Editing a Helical Minibinder Against a DUF1232 Protein

A lone tryptophan marks one end of a largely helical site on the target, a DUF1232 domain-containing protein from Cytophagales. Leucines, isoleucines and phenylalanines make up much of this surface, along with several polar and charged residues.

Target sequence: MTRKITFIDRILSSQFFKEALDKGEDLMANNKYGLLNLVKRALQKVNETAEQSNLSVVRLLNHYIVLFSQLIKAYVQGTYRKLPAVTLAKIAAVLIYFISPFDFIPDLLPIIGFTDDLALVLWVGKSIKQELDEFEKQM

The starting design was an 85-residue minibinder that met the site with two helices: DEEDEELLAEAIKEIQQALGKGLVLAMQMEDEELEEKGIEIFDKYKEKFVELLREAREGGNPEEARRKAERLMEKLREEVKELLQ

In silico complex, binder last:
Amino acid sequence: MTRKITFIDRILSSQFFKEALDKGEDLMANNKYGLLNLVKRALQKVNETAEQSNLSVVRLLNHYIVLFSQLIKAYVQGTYRKLPAVTLAKIAAVLIYFISPFDFIPDLLPIIGFTDDLALVLWVGKSIKQELDEFEKQM
Amino acid sequence: DEEDEELLAEAIKEIQQALGKGLVLAMQMEDEELEEKGIEIFDKYKEKFVELLREAREGGNPEEARRKAERLMEKLREEVKELLQ
Repeated sequence: MTRKITFIDRILSSQFFKEALDKGEDLMANNKYGLLNLVKRALQKVNETAEQSNLSVVRLLNHYIVLFSQLIKAYVQGTYRKLPAVTLAKIAAVLIYFISPFDFIPDLLPIIGFTDDLALVLWVGKSIKQELDEFEKQM
Repeated sequence: DEEDEELLAEAIKEIQQALGKGLVLAMQMEDEELEEKGIEIFDKYKEKFVELLREAREGGNPEEARRKAERLMEKLREEVKELLQ
């Protein structure tokens, strides 16, 4: 049986996302300062996009990015341990993808970059919905 | 032309909202077959919008591009409606 390759599957199989995942795994294993710097850059981009757009879908994207950034920060500080390391590496990879300036992503077309980022946060968010809901309540 | 750039910027925002809402709807479906079909609809229209905007930026008529975008958004809405019954 041949399954169609969906839009999200193409992102996940791309060389760029694979490299983001490898970097996320390395940061998780070896570089907590790098994780905090990743968080800083992600939150800076959230602030920039929030100044430029009030669209509800952009606010939803930014909401997930803020939650994911807070999860990584809590992990580095030792105050949150409910997620497996492999899942935290995926979260880090999504943040790396979000802040990347790579030209092979058609970020000159705002539609492509936005839809990739939204798909990635929804994909991860769906897989950890319970943990995210619990984390958001204790904030 | 500043007026042409403003028309394109507004079209991009409308397209972002339509595609974003469509993606959220598709990925919230619990039926795996419906989710897959919804993502396929999203992917088809994303490609059509990207091509439309590329053509408009390469010297196309911005007013015509906006009209085409409105027709595509209506067609997207119709396909989603048919999927949901």

All structures and outcomes here are computed predictions, and real binding may differ. Each round edited the best design so far, called the baseline. Edited residues always belong to the binder, and the partners they touch belong to the target.

Round 1. Gly20 to Trp, in the first helix, was combined with Lys46 to Phe, in the second. The glycine had grazed target Val57, Phe114 and Leu118, while the lysine lay against Phe7, Ile112 and Thr115 and formed a salt bridge with Asp116. After these edits, the binder was predicted to hold the target far more loosely than the baseline did. It could not be placed reliably. Tryptophan may have lacked room, and phenylalanine could not replace the lysine's charge.

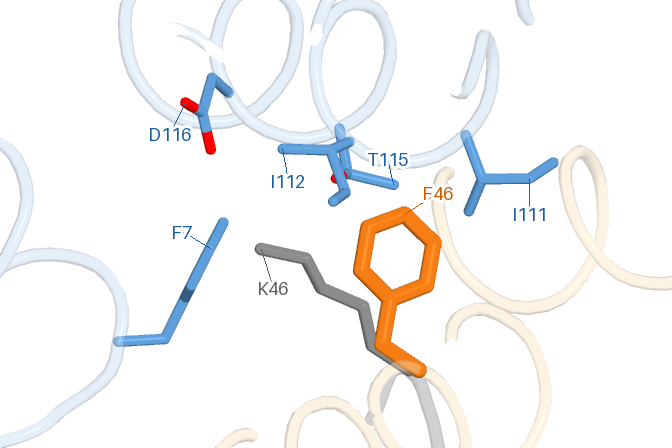
Lys46 to Phe, overlaid on the earlier pose, with the old side chain gray, the new one orange, and target Phe7, Ile112, Thr115 and Asp116 blue. Throughout, dashed lines are the polar contacts of just the one model drawn; the discussion ignores those that don't recur across predictions.

Round 2. Gln16 to Val came with Glu36 to Met. The glutamine, in the first helix, had rested on target Leu55, Ile111 and Phe114, and the glutamate, in the second, just reached Lys4. Carrying both edits, the design was expected to be a much weaker binder than the baseline. No dependable bound structure emerged. A short, branched valine may have been unable to span the surface that glutamine covered.

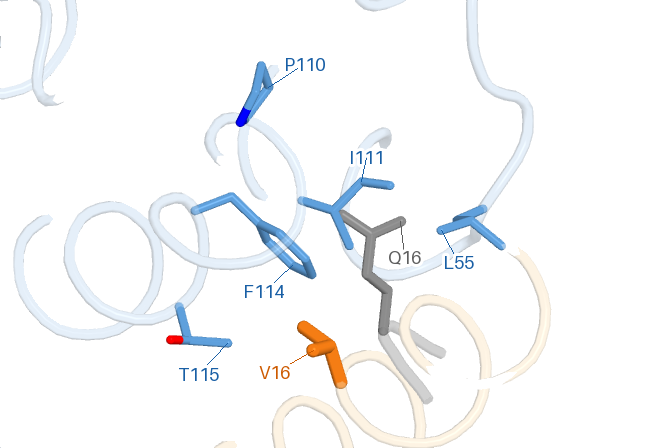
Gln16 to Val, with target Leu55, Ile111 and Phe114.

Round 3. The second helix received Glu47 to Ile and Arg57 to Ile. The glutamate had brushed target Arg10, while the arginine touched Leu109 and hydrogen-bonded to the backbone of Leu108. This variant's computed binding was weaker than the baseline's. Ile47 found no lasting partner, and Ile57 lay against target Asp107. Putting a hydrocarbon beside that acid and giving up a hydrogen bond may have outweighed the contacts gained by binder Gln16 and Met27.

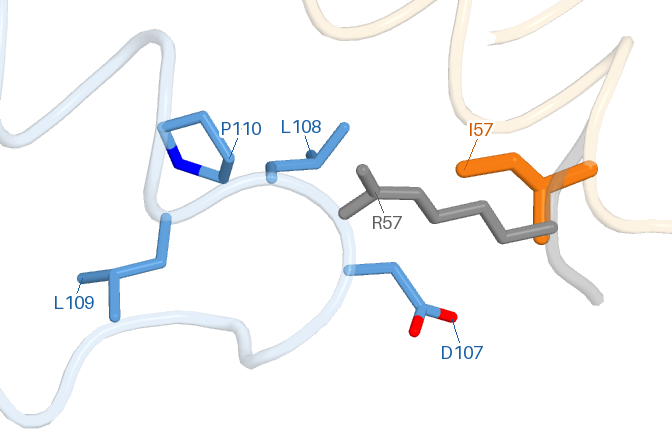
Arg57 to Ile, with target Asp107, Leu108 and Leu109.

Round 4. Gln16 to Lys was made alone, replacing the side chain that covered target Leu55, Ile111 and Phe114. The predicted effect on affinity was severely detrimental. The binder's position became uncertain, plausibly because this nonpolar patch could accept a neutral amide but offered nothing to offset a buried charge.

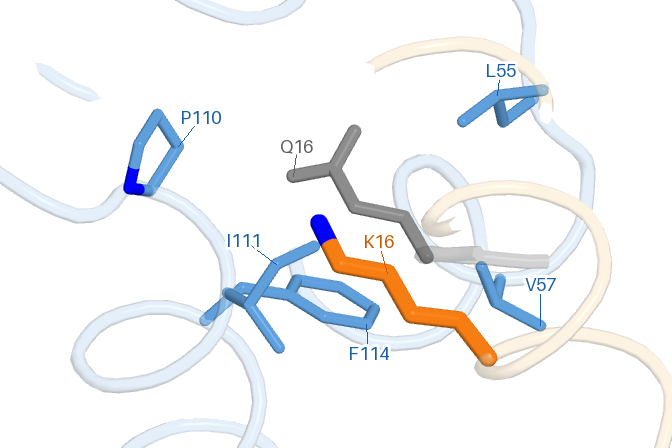
Gln16 to Lys, overlaid on the earlier pose, with target Leu55, Ile111 and Phe114.

Round 5. Glu40 to Asp and Leu53 to Phe altered the second helix, where the glutamate had paired with target Lys4 and the leucine had leaned on Ile111. The edits were predicted to make the design a looser binder than the baseline. Asp40 kept the salt bridge, but Phe53 met target Leu108 instead, and binder Gln16 also lost touch with Ile111. The larger ring may have disturbed the packing around that isoleucine.

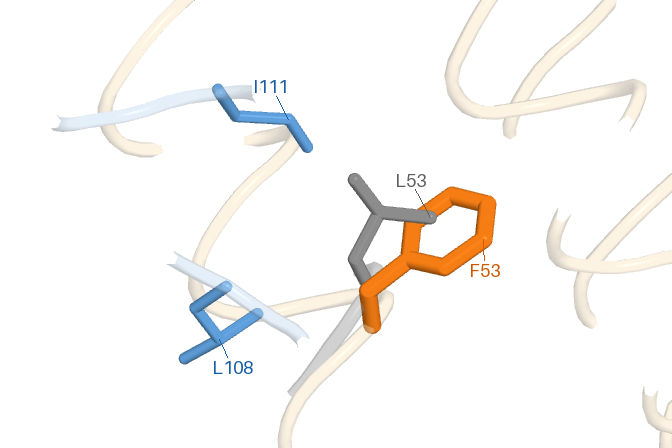
Leu53 to Phe, with target Leu108 and Ile111.

Round 6. Gln17 to Glu and Glu36 to Tyr were made on the still unchanged starting design. Gln17, in the first helix, had touched target Leu55 and Val57 and hydrogen-bonded to Ser56 and the Val57 backbone; Glu36 only grazed Lys4. After these edits, the binder was expected to hold on more tightly, and it became the baseline. Glu17 kept the old contacts and added a bond to the Ser56 backbone, while Tyr36 lightly touched Lys4 and Thr6. A carboxylate probably suited the backbone NH groups exposed at the start of a target helix, although neither edit was tested alone.

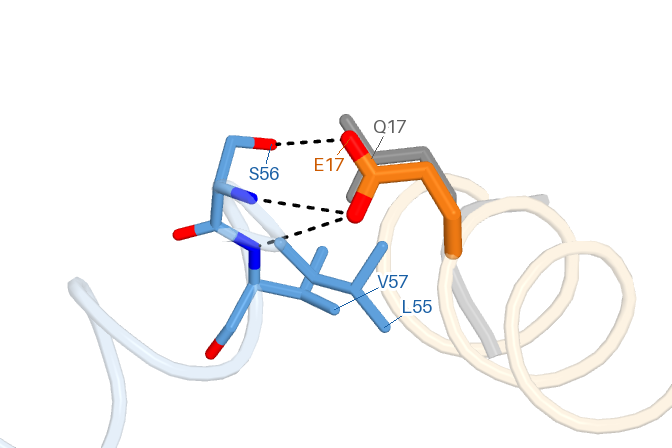
Gln17 to Glu, with target Leu55, Ser56 and Val57.

Round 7. Tyr36 to Asn replaced the ring that had skimmed target Lys4 and Thr6. Carrying asparagine, the design was modelled as a weaker binder than the baseline. Asn36 made only glancing contact with target Arg3 and Thr6. The ring may have given useful cover at the rim, but such faint contacts did not clearly explain the difference.

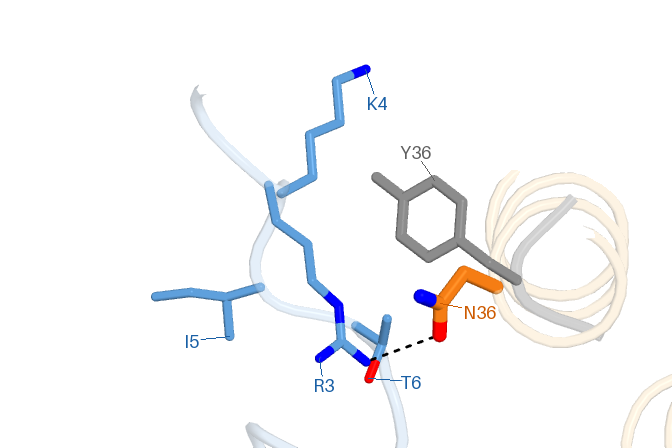
Tyr36 to Asn, with target Arg3, Lys4 and Thr6.

Round 8. Tyr36 to Asn was repeated with Ile39 to Trp, a helical turn away. The tyrosine had lain near target Lys4 and Thr6, and the isoleucine had scarcely reached Phe7. This variant's predicted binding was far weaker than the baseline's. Trp39 pressed against target Phe7, Thr115 and Ala119, while binder Ile12, Gln16 and Met29 lost contacts. Since Asn36 alone had cost less, the tryptophan probably added to the damage by wedging the surfaces apart.

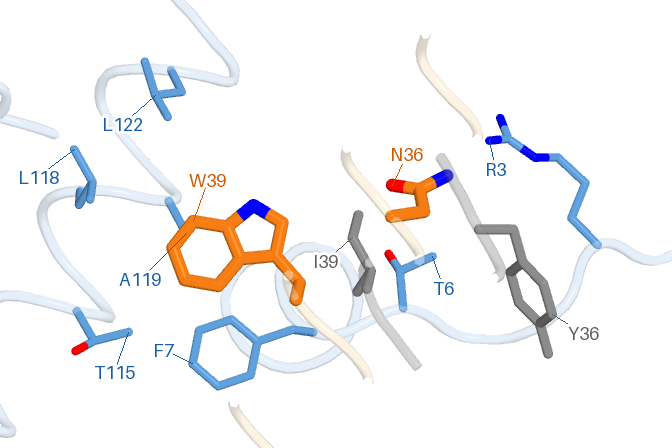
Ile39 to Trp and Tyr36 to Asn, with target Thr6, Phe7, Thr115 and Ala119.

Round 9. Arg57 to Lys changed a residue that, in this baseline, only brushed target Asp107. No appreciable effect on affinity was expected, and arginine was retained. Lys57 settled against Asp107 and formed a salt bridge. Such a pair at the edge of an interface may gain little over leaving both charges in water.

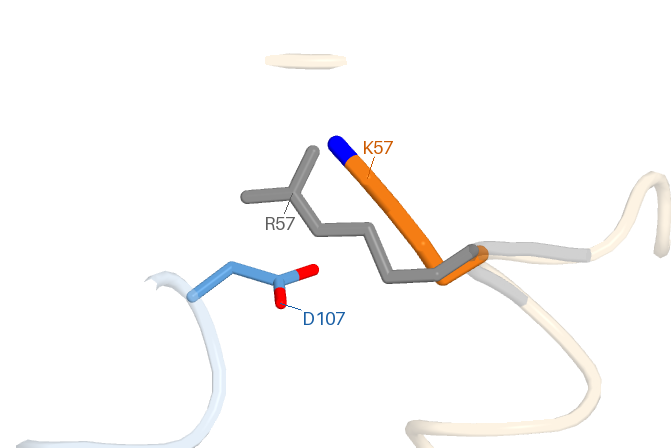
Arg57 to Lys, with target Asp107.

Round 10. Lys13 to Gln, in the first helix, accompanied Val50 to Tyr, in the second. The old residues had rested on target Leu55 and Ile112, respectively. In the prediction, the pair made the design a far looser binder than the baseline. Gln13 still met Leu55, and Tyr50 reached Leu109, Ile111 and Ile112 and hydrogen-bonded to Thr115. However, binder Lys46 no longer lay against Thr115, and binder Val24 left Leu60, suggesting that the ring won its contacts by displacing others.

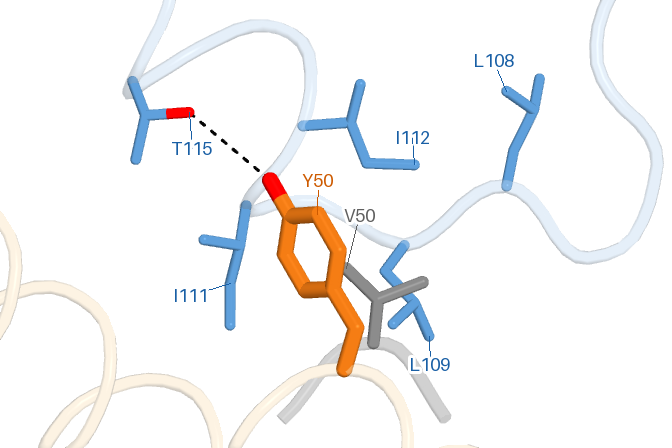
Val50 to Tyr, with target Leu109, Ile111, Ile112 and Thr115.

Round 11. Val24 to Ile was paired with Lys46 to Leu. The valine, in the first helix, had touched target Leu60; the lysine had run along Phe7, Ile112 and Thr115, hydrogen-bonding to Thr115 and pairing with Asp116. After these edits, the binder's modelled hold was looser than the baseline's. Ile24 added contact with Val57, but Leu46 kept only Phe7. Loss of the lysine's reach and charged tip was the likelier cause.

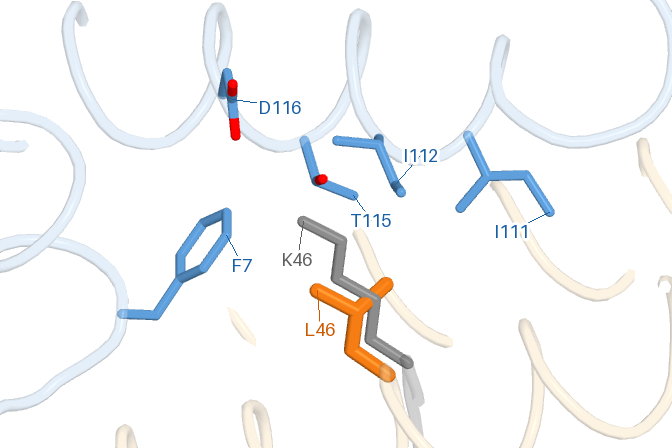
Lys46 to Leu, with target Phe7, Ile112, Thr115 and Asp116.

Round 12. Glu17 to Gln came with Met27 to Val, further along the first helix. The glutamate had engaged target Leu55, Ser56 and Val57, while the methionine spanned Ala119, Leu122 and Trp123 and bonded through its backbone to Lys126. Carrying both edits, the design was predicted to bind much more weakly than the baseline. Gln17 lost Leu55 and the backbone hydrogen bonds, and Val27 kept only Leu122 and Lys126. Both changes could have contributed, by loosening separate anchors of the same helix.

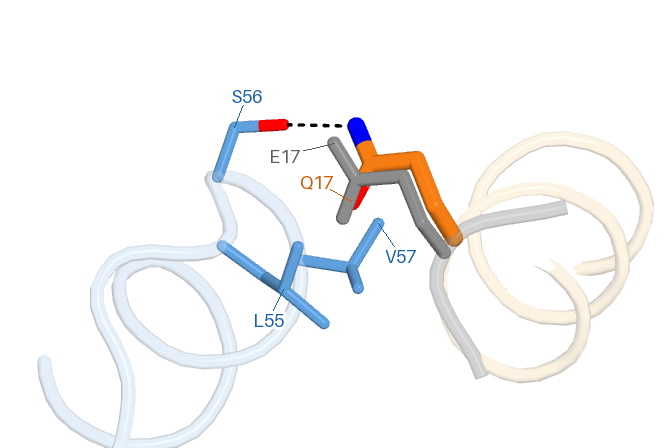
Glu17 to Gln, with target Leu55, Ser56 and Val57.

Round 13. Lys46 to Arg exchanged the side chain that lay across target Phe7, Ile112 and Thr115 and bonded to Thr115 and Asp116. This variant's computed binding was stronger than the baseline's, and the edit was carried forward. Arg46 preserved all those interactions, though it came near the positive charge of target Arg10. Its broad guanidinium group may have met Thr115 and Asp116 with better geometry, outweighing any repulsion.

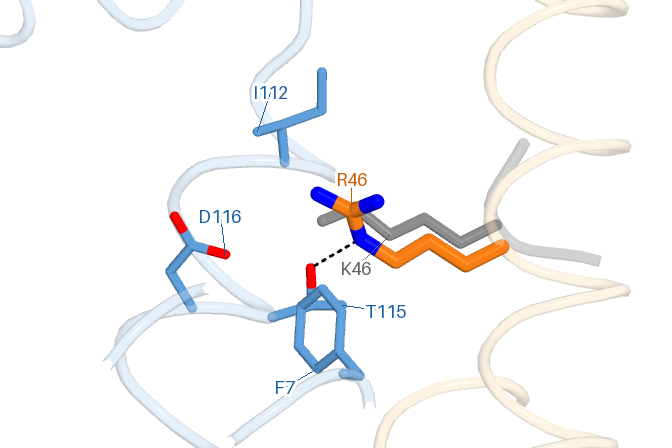
Lys46 to Arg, with target Phe7, Ile112, Thr115 and Asp116.

Round 14. Lys21 to Gln removed a charge from the first helix, at a position just within reach of target Ser56 and Val57. Predicted affinity was essentially unaffected, and the baseline kept its lysine. Gln21 was equally peripheral, which probably explained the tolerance, even though binder Glu17 and Arg46 lost some packing.

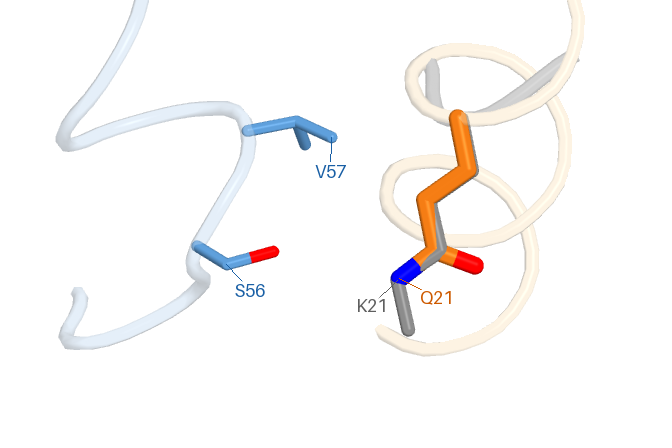
Lys21 to Gln, with target Ser56 and Val57.

Round 15. The first helix received Lys13 to Arg and Leu23 to Val. The lysine had lain on target Leu55, and the leucine among Leu118, Ala119 and Leu122. The edits were expected to make the design a much looser binder than the baseline. Arg13 hardly reached Leu55, Val23 traded Leu122 for Thr115, and binder Glu17 lost its bonds to the target backbone. Either edit might have shifted the seating of the helix.

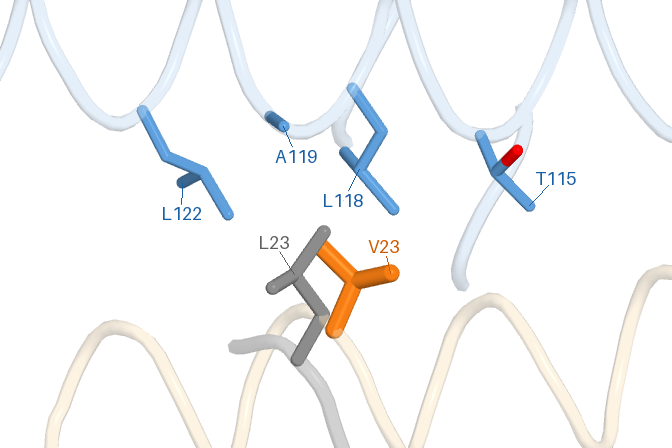
Leu23 to Val, with target Thr115, Leu118, Ala119 and Leu122.

Round 16. Leu23 to Ile was combined with Leu34 to Lys. Leu23 had sat among target Leu118, Ala119 and Leu122, whereas Leu34, in the second helix, had no consistent partner. After these edits, the binder was predicted to hold on far more loosely than the baseline. Ile23 gained Phe7 but, like valine, lost Leu122, and Lys34 remained unengaged. Branching next to the backbone may have fitted poorly at position 23, though the lysine could also have unsettled the binder's fold.

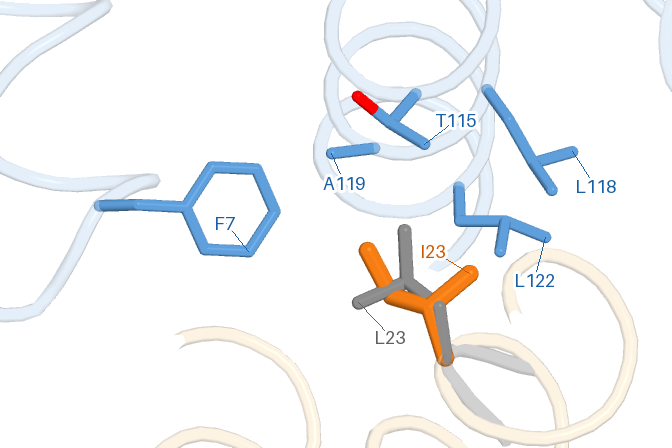
Leu23 to Ile, with target Phe7, Leu118, Ala119 and Leu122.

Round 17. Gly20 to Phe was made with Met27 to Trp. The glycine had lightly faced target Val57, Phe114 and Leu118, and the methionine had lain against Leu122 and Trp123, its backbone bonded to Lys126. Carrying both rings, the design was modelled as a far weaker binder than the baseline. No trustworthy complex was obtained. As in round 1, a ring at position 20 may have prevented close approach, but in both cases a second edit clouded the cause.

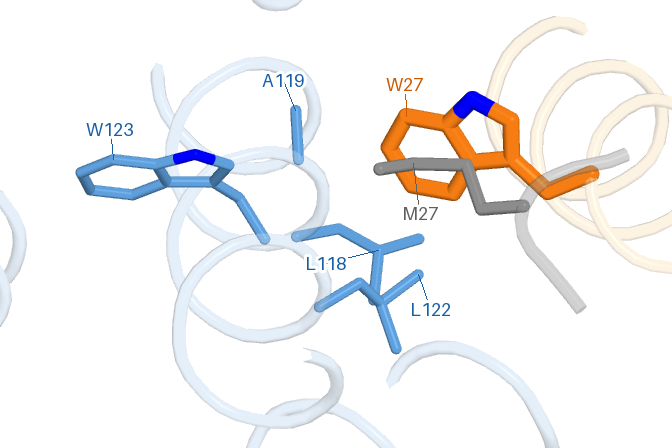
Met27 to Trp, with target Leu118, Ala119, Leu122 and Trp123.

Round 18. Gln16 to Glu was joined by Phe42 to Glu. The glutamine had covered target Leu55, Ile111 and Phe114, and the phenylalanine, in the second helix, had met Phe7 and Thr115. The expected effect on affinity was strongly detrimental. The binding arrangement could not be established, probably because carboxylates are costly to strip of water against mostly nonpolar surfaces.

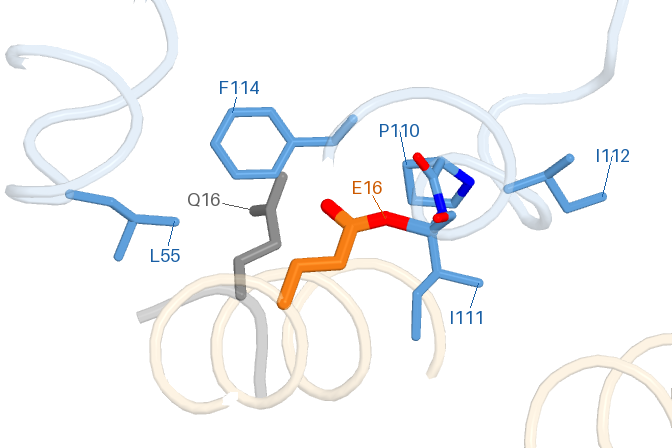
Gln16 to Glu, with target Leu55, Ile111 and Phe114.

The best design was the one from round 13, carrying Gln17 to Glu, Glu36 to Tyr and Lys46 to Arg. It was predicted to bind far better than the starting design, and its interface was modelled with confidence.

Final sequence: DEEDEELLAEAIKEIQEALGKGLVLAMQMEDEELEYKGIEIFDKYREKFVELLREAREGGNPEEARRKAERLMEKLREEVKELLQ

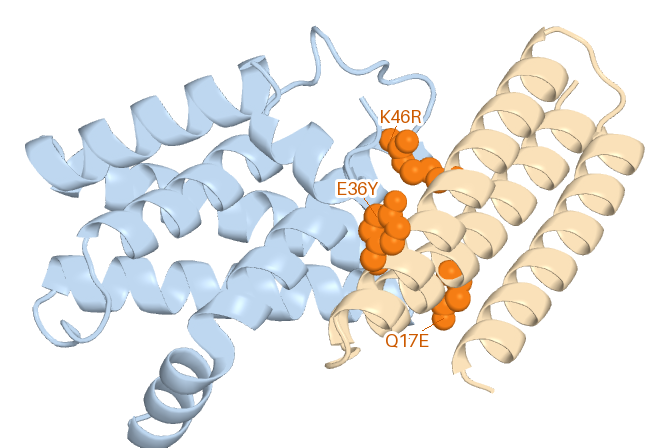
The final complex, with the target pale blue, the binder pale orange, and the side chains that differ from the start as orange spheres.

Against this target, the predictions favored a closely fitted hydrophobic core with well-placed polar anchors. On the binder's first helix, that meant a neutral Gln16 over target Leu55, Ile111 and Phe114, and a carboxylate at 17 facing the backbone of Ser56 and Val57. Further along, paired edits pointed to a tiny residue at 20, a leucine at 23 reaching target Leu122, and a flexible methionine at 27 reaching Trp123.

On the second helix, the predictions favored a long, positive side chain at 46 for target Thr115 and Asp116, with arginine the best tried. Tyrosine was preferred to asparagine at 36, and it rested on target Lys4 and Thr6 in the final model. Binder Phe42 against target Phe7, and a compact Val50 against Ile112, completed the core, while positions 21 and 57 tolerated mild polar exchanges. The changes to avoid, as modelled, were charge at 16 and, on the less certain evidence of paired edits, charge at 42, beta-branched residues at 23 or 27, and large rings at 20, 39, 50 or 53.